Fitting a minibinder to a Bacillus Rhs core protein

This site on the Rhs core protein from Bacillus posed a problem of mixed chemistry. An exposed strand edge lay among hydrophobic loop residues, aromatic rings and charges of both signs. A binder had to cover the nonpolar surface while making up for the water it displaced from polar groups.

Target sequence: MDFRKVNIQTNKIGETLATRKEIRAYKKEWGELGIKVNIDKKGAILPANVEAAFDFVNGNIFLKKKPSVINMHHEGFHAEQWLDIGKEQYVNLSRLEREEYVFEQVIKNKHLFDKASIDHSIDYIERLRLKYK

Starting minibinder, 72 residues: MSPELREIIRKVRELFAETDPGSPEWREGYQRLIERYRSSPHFLQMQLLAHKLVEELGASEAISETDVSVFQ

Predicted structure:
């Protein structure tokens, strides 16, 4: 039985990588909502230690090439909140408040994510909670 | 490095050298940079540089309302 065409690729910490088809759909869907999705294909925009970013001045998502499914959803949840409450209210939230919202969405949708992605999200929010406490 | 990116880096570093991060003067200066460069292809790099400088100075609390969210 040949399953090679359905191989799931992961990054080095075990997070599932998005397929090219998933990335195209993501860009199309967010683009229809006015959110531009930019893939940093050449590695010239995002530093090595930054996996993704959301620019909430312009409403733009930035991803590394070969983004993980969790990276795409993490930035998507930021964009969702930004669209839902509006730019002015979004800017008035603290960083921790914005990241807590994203974490809540990750947990509500945990069936979409592998264990490594959930563990990464937990570690991330715990670090931020300590930093901004 | 493009000339515009070099200019952006210089102006951001100048802002941080001449004003205290999070002060009214810093916020006014940074808002002017946002308005000047928000349409630039280098705008995210401007935001990321500013975010990095805030982190390095330990001023994250004072300007936690930055214009960009990073995921690491």
């Amino acid at each position: 039985m040949d399953f090679r065409k359905v191989n799931i690729q992961t990054n080095k910490i075990g997070e599932t990588l998005a397929t090219r088809k998933e990335i195209r759909a993501y860009k199309k869907e967010w683009g229809e909502l006015g959110i531009k999705v930019n893939i940093d294909k050449k590695g010239a925009i995002l530093p090595a230690n930054v996996e993704a970013a959301f620019d909430f001045v312009n409403g733009n998502i930035f991803l590394k090439k070969k983004p993980s499914v969790i990276n795409m959803h993490h930035e998507g949840f930021h964009a969702e909140q930004w669209l839902d409450i509006g730019k002015e209210q979004y800017v008035n939230l603290s960083r921790l408040e914005r990241e807590e919202y994203v974490f809540e969405q990750v947990i509500k949708n945990k069936h979409l994510f592998d264990k490594a992605s959930i563990d990464h999200s937990i570690d991330y929010i715990e670090r931020l909670r300590l930093k901004y406490k | 490095m493009s000339p515009e990116l070099r200019e952006i880096i210089r102006k951001v570093r100048e802002l941080f050298a001449e004003t205290d991060p999070g002060s009214p003067e810093w916020r006014e200066g940074y808002q002017r940079l946002i308005e000047r460069y928000r349409s630039s292809p280098h705008f995210l790099q401007m935001q990321l540089l500013a975010h990095k400088l805030v982190e390095e100075l330990g001023a994250s609390e004072a300007i936690s309302e930055t214009d960009v969210s990073v995921f690491q």

All structures and binding outcomes described here came from computation, not from laboratory measurement.

In the starting model, a short strand near the binder's C terminus paired with the target's strand edge, and binder Phe71 rested among target Ala52, Asn71, His74, His120 and Tyr124. The binder's third helix lay across target Ile45, Pro47 and Asp55, while its fourth helix reached Arg98 and Tyr132. Each step made one edit to the running best and was judged against it.

Step 1. L48I, in the binder's third helix, left the modelled interface about as good as before. Isoleucine rested against target Pro47 just as leucine had, and binder Leu44 gained a contact with target Ala53. The two similarly sized hydrophobic side chains appeared interchangeable here, and the starting design remained the running best.

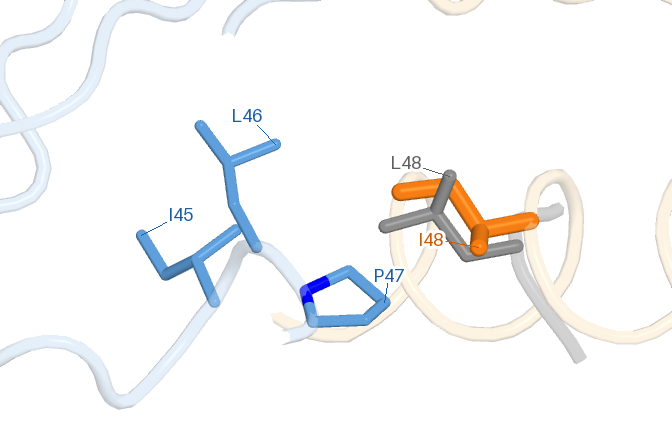
L48I beside target Ile45, Leu46 and Pro47, with the old side chain in gray, the new one in orange and target residues in blue. These views use one predicted model apiece and draw its polar contacts as dashes; only those that persist from model to model count as bonds in the text.

Step 2. R38I, in a binder loop, was expected to hurt and was set aside. Arginine had hydrogen-bonded to the backbone of target Val57 and, through both side chain and backbone, to Asn58. Isoleucine kept only a nonpolar contact with Val57, and binder Ile34 lost its own contact with that residue. Losing the hydrogen bonds probably outweighed any relief from removing a positive charge near target Lys87.

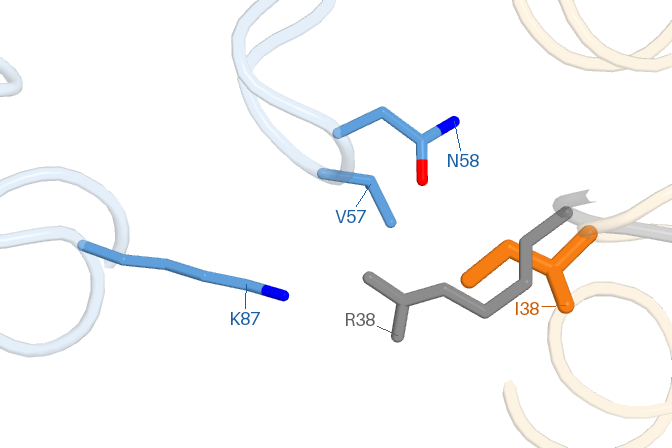
R38I with target Val57, Asn58 and Lys87.

Step 3. V68M, in the binder's strand, scored below the running best, so valine stayed. Valine had only grazed target residues Ala53 to Phe56, and methionine made similarly faint contact with Phe54, Asp55, Phe56 and Arg98. The contacts did not explain the decline.

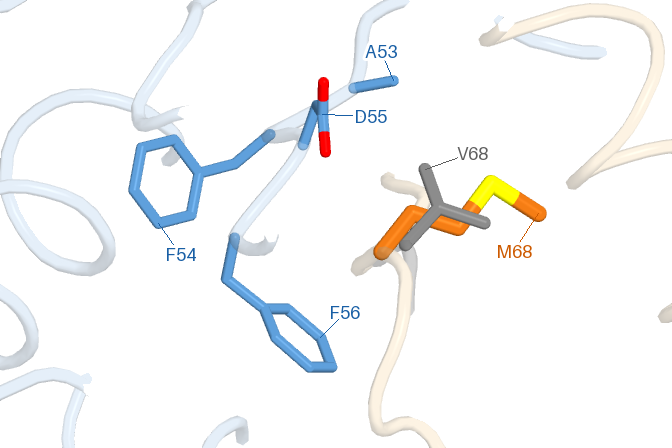
V68M alongside target Ala53, Phe54, Asp55 and Phe56.

Step 4. L48M was predicted to destabilize the complex and was not kept. Methionine still lay against target Pro47, but farther along the third helix, binder Glu55 lost its salt bridge to target Arg95. The flexible, unbranched side chain may have seated the helix differently from leucine or isoleucine.

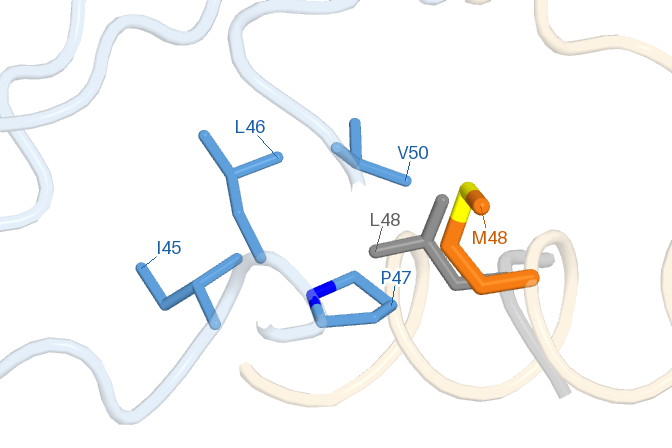
L48M near target Ile45, Leu46, Pro47 and Val50.

Step 5. S69D, in the binder's strand, scored far above the starting design and became the running best. Serine had hydrogen-bonded to target His78 and Glu99. Aspartate gave up those bonds but kept the backbone pairing with target Phe54, formed a salt bridge with Arg98, accepted a hydrogen bond from Tyr90, and nestled against Phe56, His78 and Arg98. Elsewhere, binder Ile63 gained a contact with target Arg95, while binder Glu55 lost its salt bridge there. Pairing a carboxylate with arginine and tyrosine probably more than repaid the repulsion from nearby Glu99.

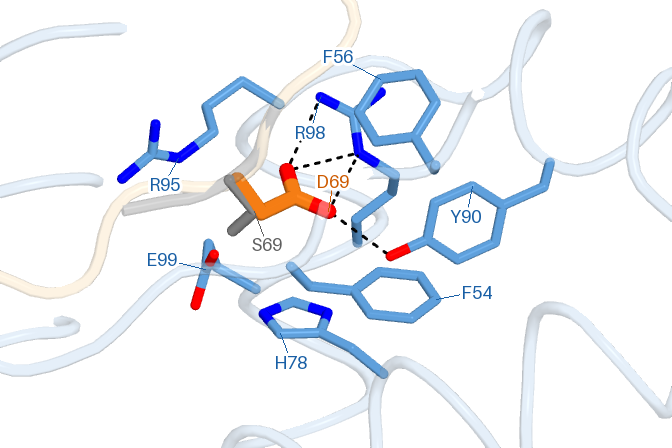
S69D among target Phe54, Phe56, His78, Tyr90, Arg95, Arg98 and Glu99.

Step 6. With D69N, the modelled interface deteriorated, and aspartate was retained. Asparagine preserved the strand pairing and hydrogen-bonded to target His78, Tyr90 and Arg98, but its neutral amide could not form the salt bridge. Binder Ile63 also lost contact with target Arg95 and Tyr132. Because asparagine and aspartate are nearly the same shape, the comparison suggested that the charge itself mattered.

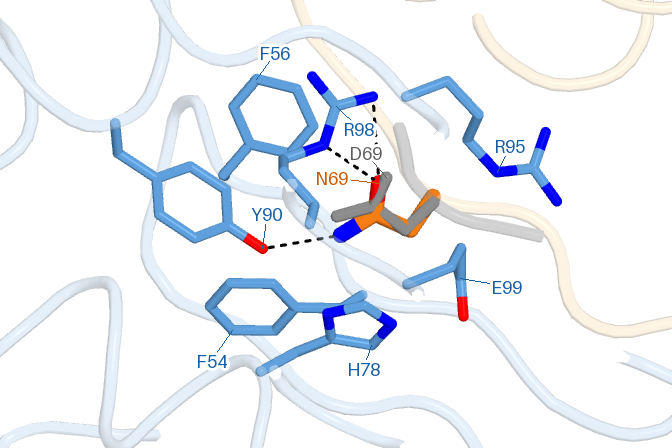
D69N with surrounding target residues, including His78, Tyr90, Arg98 and Glu99.

Step 7. S64M, in the binder's fourth helix, was expected to hurt badly and was dropped. Serine had hydrogen-bonded to target Arg98 and to the backbone of Arg95, whereas methionine found no lasting partner. Binder Leu44 and Ile63 also came away from target Ala53 and Arg95, respectively. A long side chain with no hydroxyl seemed poorly suited to this close polar contact.

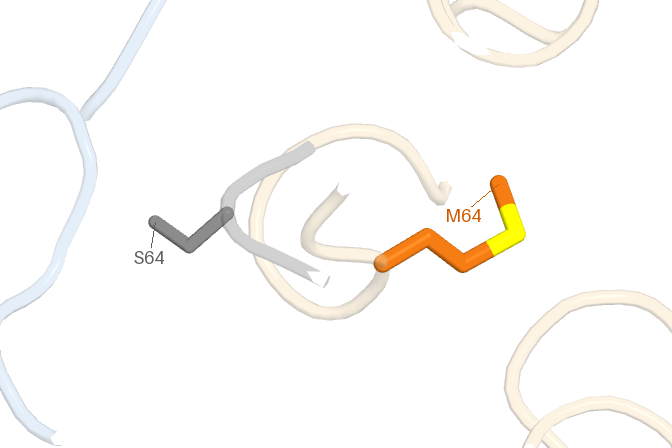
S64M, with the old binder superimposed on the new pose.

Step 8. Q47Y, in the third helix, scored far below the running best and was discarded. Glutamine had lain against target Asp55 and hydrogen-bonded to it. The tyrosine variant could not be placed reliably, so there were no new contacts to interpret. A rigid ring may have been too bulky, but that remained a guess.

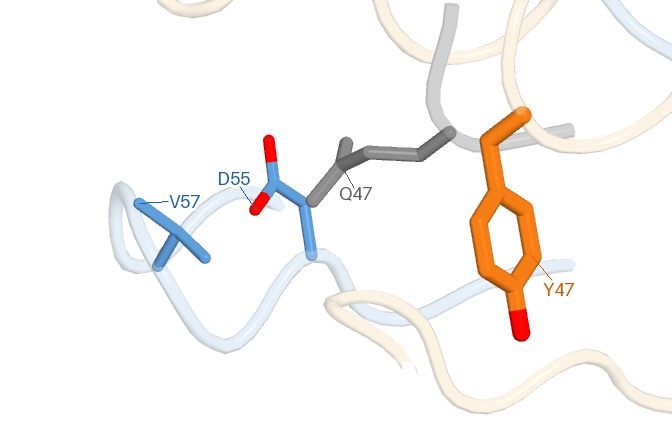
Q47Y with target Asp55 and Val57.

Step 9. I63L, in the fourth helix, was predicted to destabilize the complex, so isoleucine stayed. It had touched both target Arg95 and Tyr132, while leucine reached only Tyr132. These side chains differ in where they branch, and branching next to the backbone apparently let isoleucine span both partners.

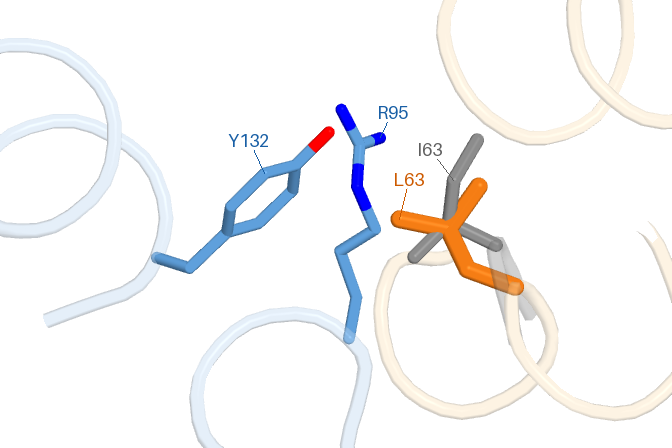
I63L beside target Arg95 and Tyr132.

Step 10. With S60L, also in the fourth helix, the modelled interface improved, and the edit joined S69D in the running best. Serine had rested against target Tyr132 alone. Leucine kept that contact and extended to Lys131. The stem of a lysine is hydrocarbon, so together with the tyrosine ring it probably offered a nonpolar patch that leucine covered more fully.

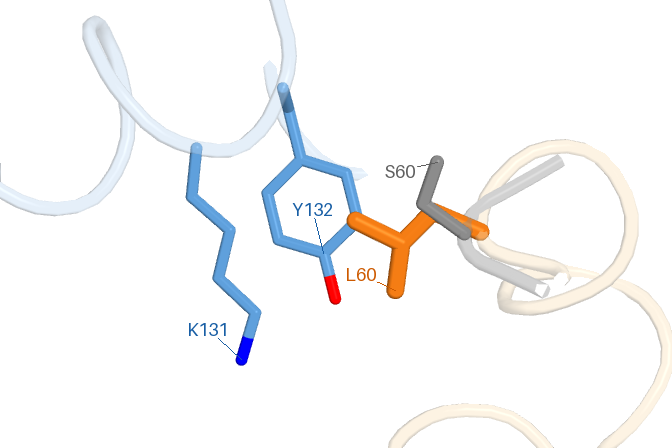
S60L beside target Lys131 and Tyr132.

Step 11. Q47K was predicted to destabilize the complex severely and was rejected. Lysine stayed against target Asp55 and replaced glutamine's hydrogen bond with a salt bridge, while binder Arg38 lost its hydrogen bond to the backbone of target Val57. The cost of stripping water from a charged group may have contributed, though the contacts did not fully account for so large a drop. A new salt bridge was no guarantee of a better prediction.

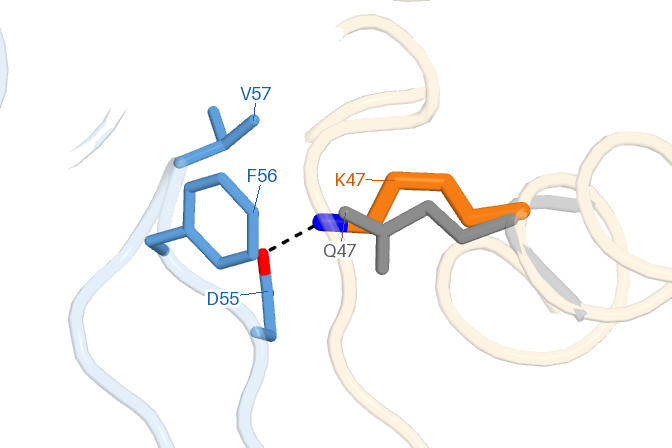
Q47K near target Asp55, Phe56 and Val57.

Step 12. S64T scored below the running best and was not carried forward. Threonine kept both of serine's hydrogen bonds, to target Arg98 and the Arg95 backbone, and added packing against Arg98. No lost contact explained the result. Taken with S64M, it suggested that this position had little room for anything larger than serine.

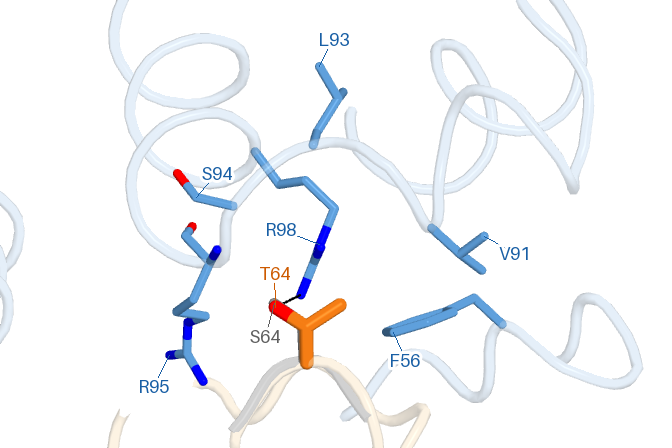
S64T among target Phe56, Val91, Leu93, Ser94, Arg95 and Arg98.

Step 13. D67G, in the loop before the binder's strand, was expected to help and entered the running best. Glycine kept the backbone hydrogen bond to target Phe56 but gave up aspartate's packing against Phe56 and Val57. Binder Ser64 also lost its bond to the target Arg95 backbone. In exchange, binder Asp69 gained a salt bridge with Arg95, and binder Gln72 met target Tyr124 and hydrogen-bonded through its backbone to His120. Glycine's conformational freedom may have let the strand settle more favorably.

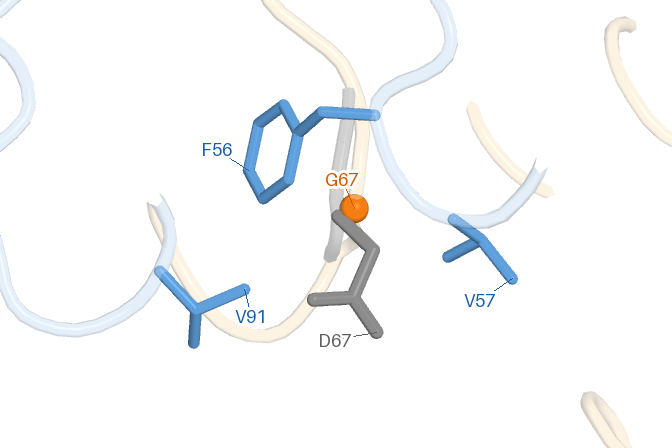
D67G with target Phe56, Val57 and Val91.

Step 14. R38T scored about level with the running best, which kept arginine. Threonine lost the hydrogen bond to the target Val57 backbone, but it preserved the side-chain and backbone bonds to Asn58 and removed the charge near Lys87. Binder Gln72 also gained a bond to the backbone of target Asn49. The contrast with isoleucine, though tested in an earlier design, suggested that bonding to Asn58 was this position's more important job.

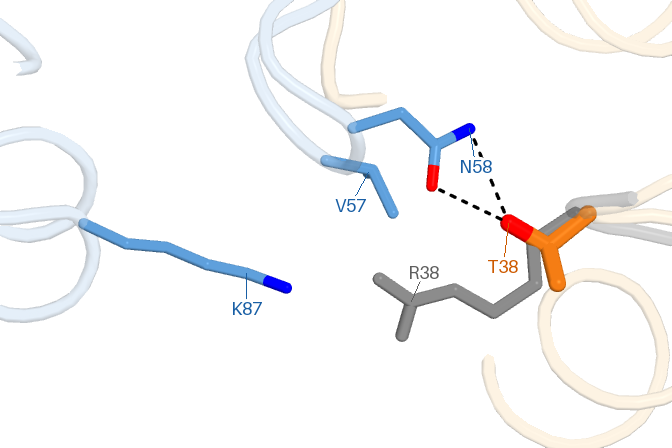
R38T near target Val57, Asn58 and Lys87.

Step 15. With L48P, the modelled interface deteriorated sharply, and leucine stayed. In the running best, leucine only brushed target Ile45, Leu46 and Pro47. Proline made firmer contact with Pro47, but binder Leu44 traded target Ile45 and Ala53 for Asp55, and binder His51 lost its hydrogen bond to target Arg95. Proline lacks the backbone hydrogen that helices rely on, so it probably distorted the third helix and displaced its neighbors.

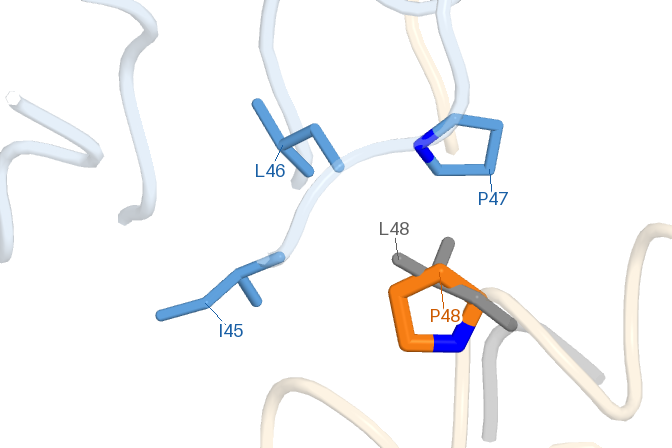
L48P beside target Ile45, Leu46 and Pro47.

Step 16. Q47M was expected to make little difference, and the running best kept glutamine. Methionine lay against target Asp55 without a hydrogen bond, and binder Asp69 lost its packing against target Arg98. Glutamine's hydrogen bond therefore seemed dispensable. Considered alongside tyrosine and lysine, this result pointed to a need for a flexible, uncharged side chain.

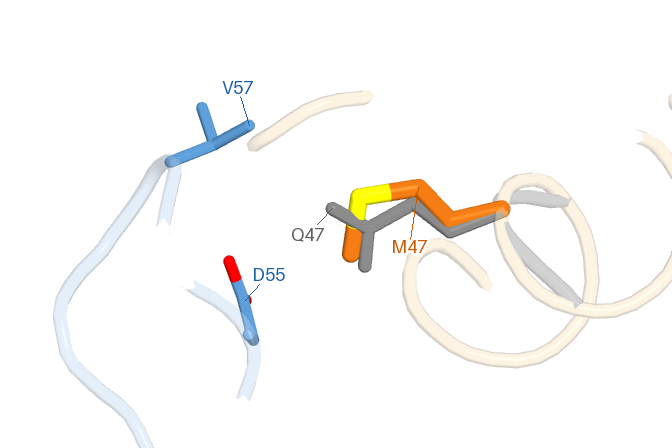
Q47M with target Asp55 and Val57.

The best design overall was S60L/D67G/S69D, reached in step 13. It scored far above the start, and its interface was predicted with confidence.

Final sequence: MSPELREIIRKVRELFAETDPGSPEWREGYQRLIERYRSSPHFLQMQLLAHKLVEELGALEAISETGVDVFQ

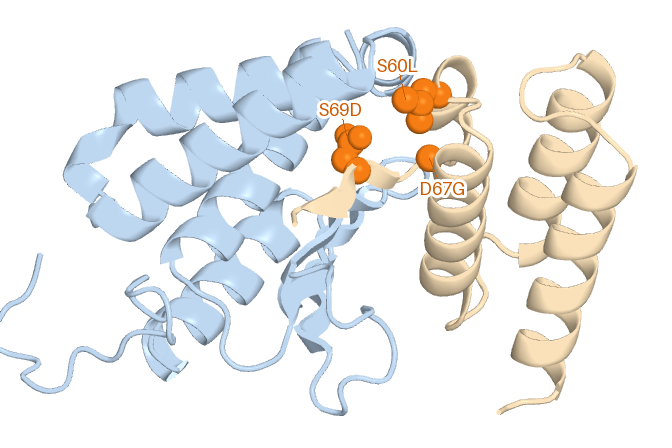
The whole final complex, with the target in pale blue, the binder in pale orange and the side chains that differ from the start as orange spheres.

Against this target, the predictions favored a binder strand paired with target Glu51, Ala52 and Phe54, carrying aspartate at position 69 to meet target Tyr90, Arg95 and Arg98. Glycine was preferred to aspartate at binder position 67, and valine to methionine at 68. In the fourth helix, the models favored leucine at 60 against target Lys131 and Tyr132, isoleucine at 63 between Arg95 and Tyr132, and a small serine at 64 beside Arg98. Binder Phe43, Leu44, Val70 and Phe71 supplied further hydrophobic contacts, although no edit tested them.

The predictions allowed more choice elsewhere in the binder: arginine or threonine at 38 to bond with target Asn58, glutamine or methionine at 47 against Asp55, and leucine or isoleucine at 48 near Pro47. They disfavored neutral serine or asparagine at 69, isoleucine at 38, methionine at 48 and even the modest extra bulk of threonine at 64. The edits they penalized most were methionine at 64, tyrosine or lysine at 47, and proline at 48 within the third helix.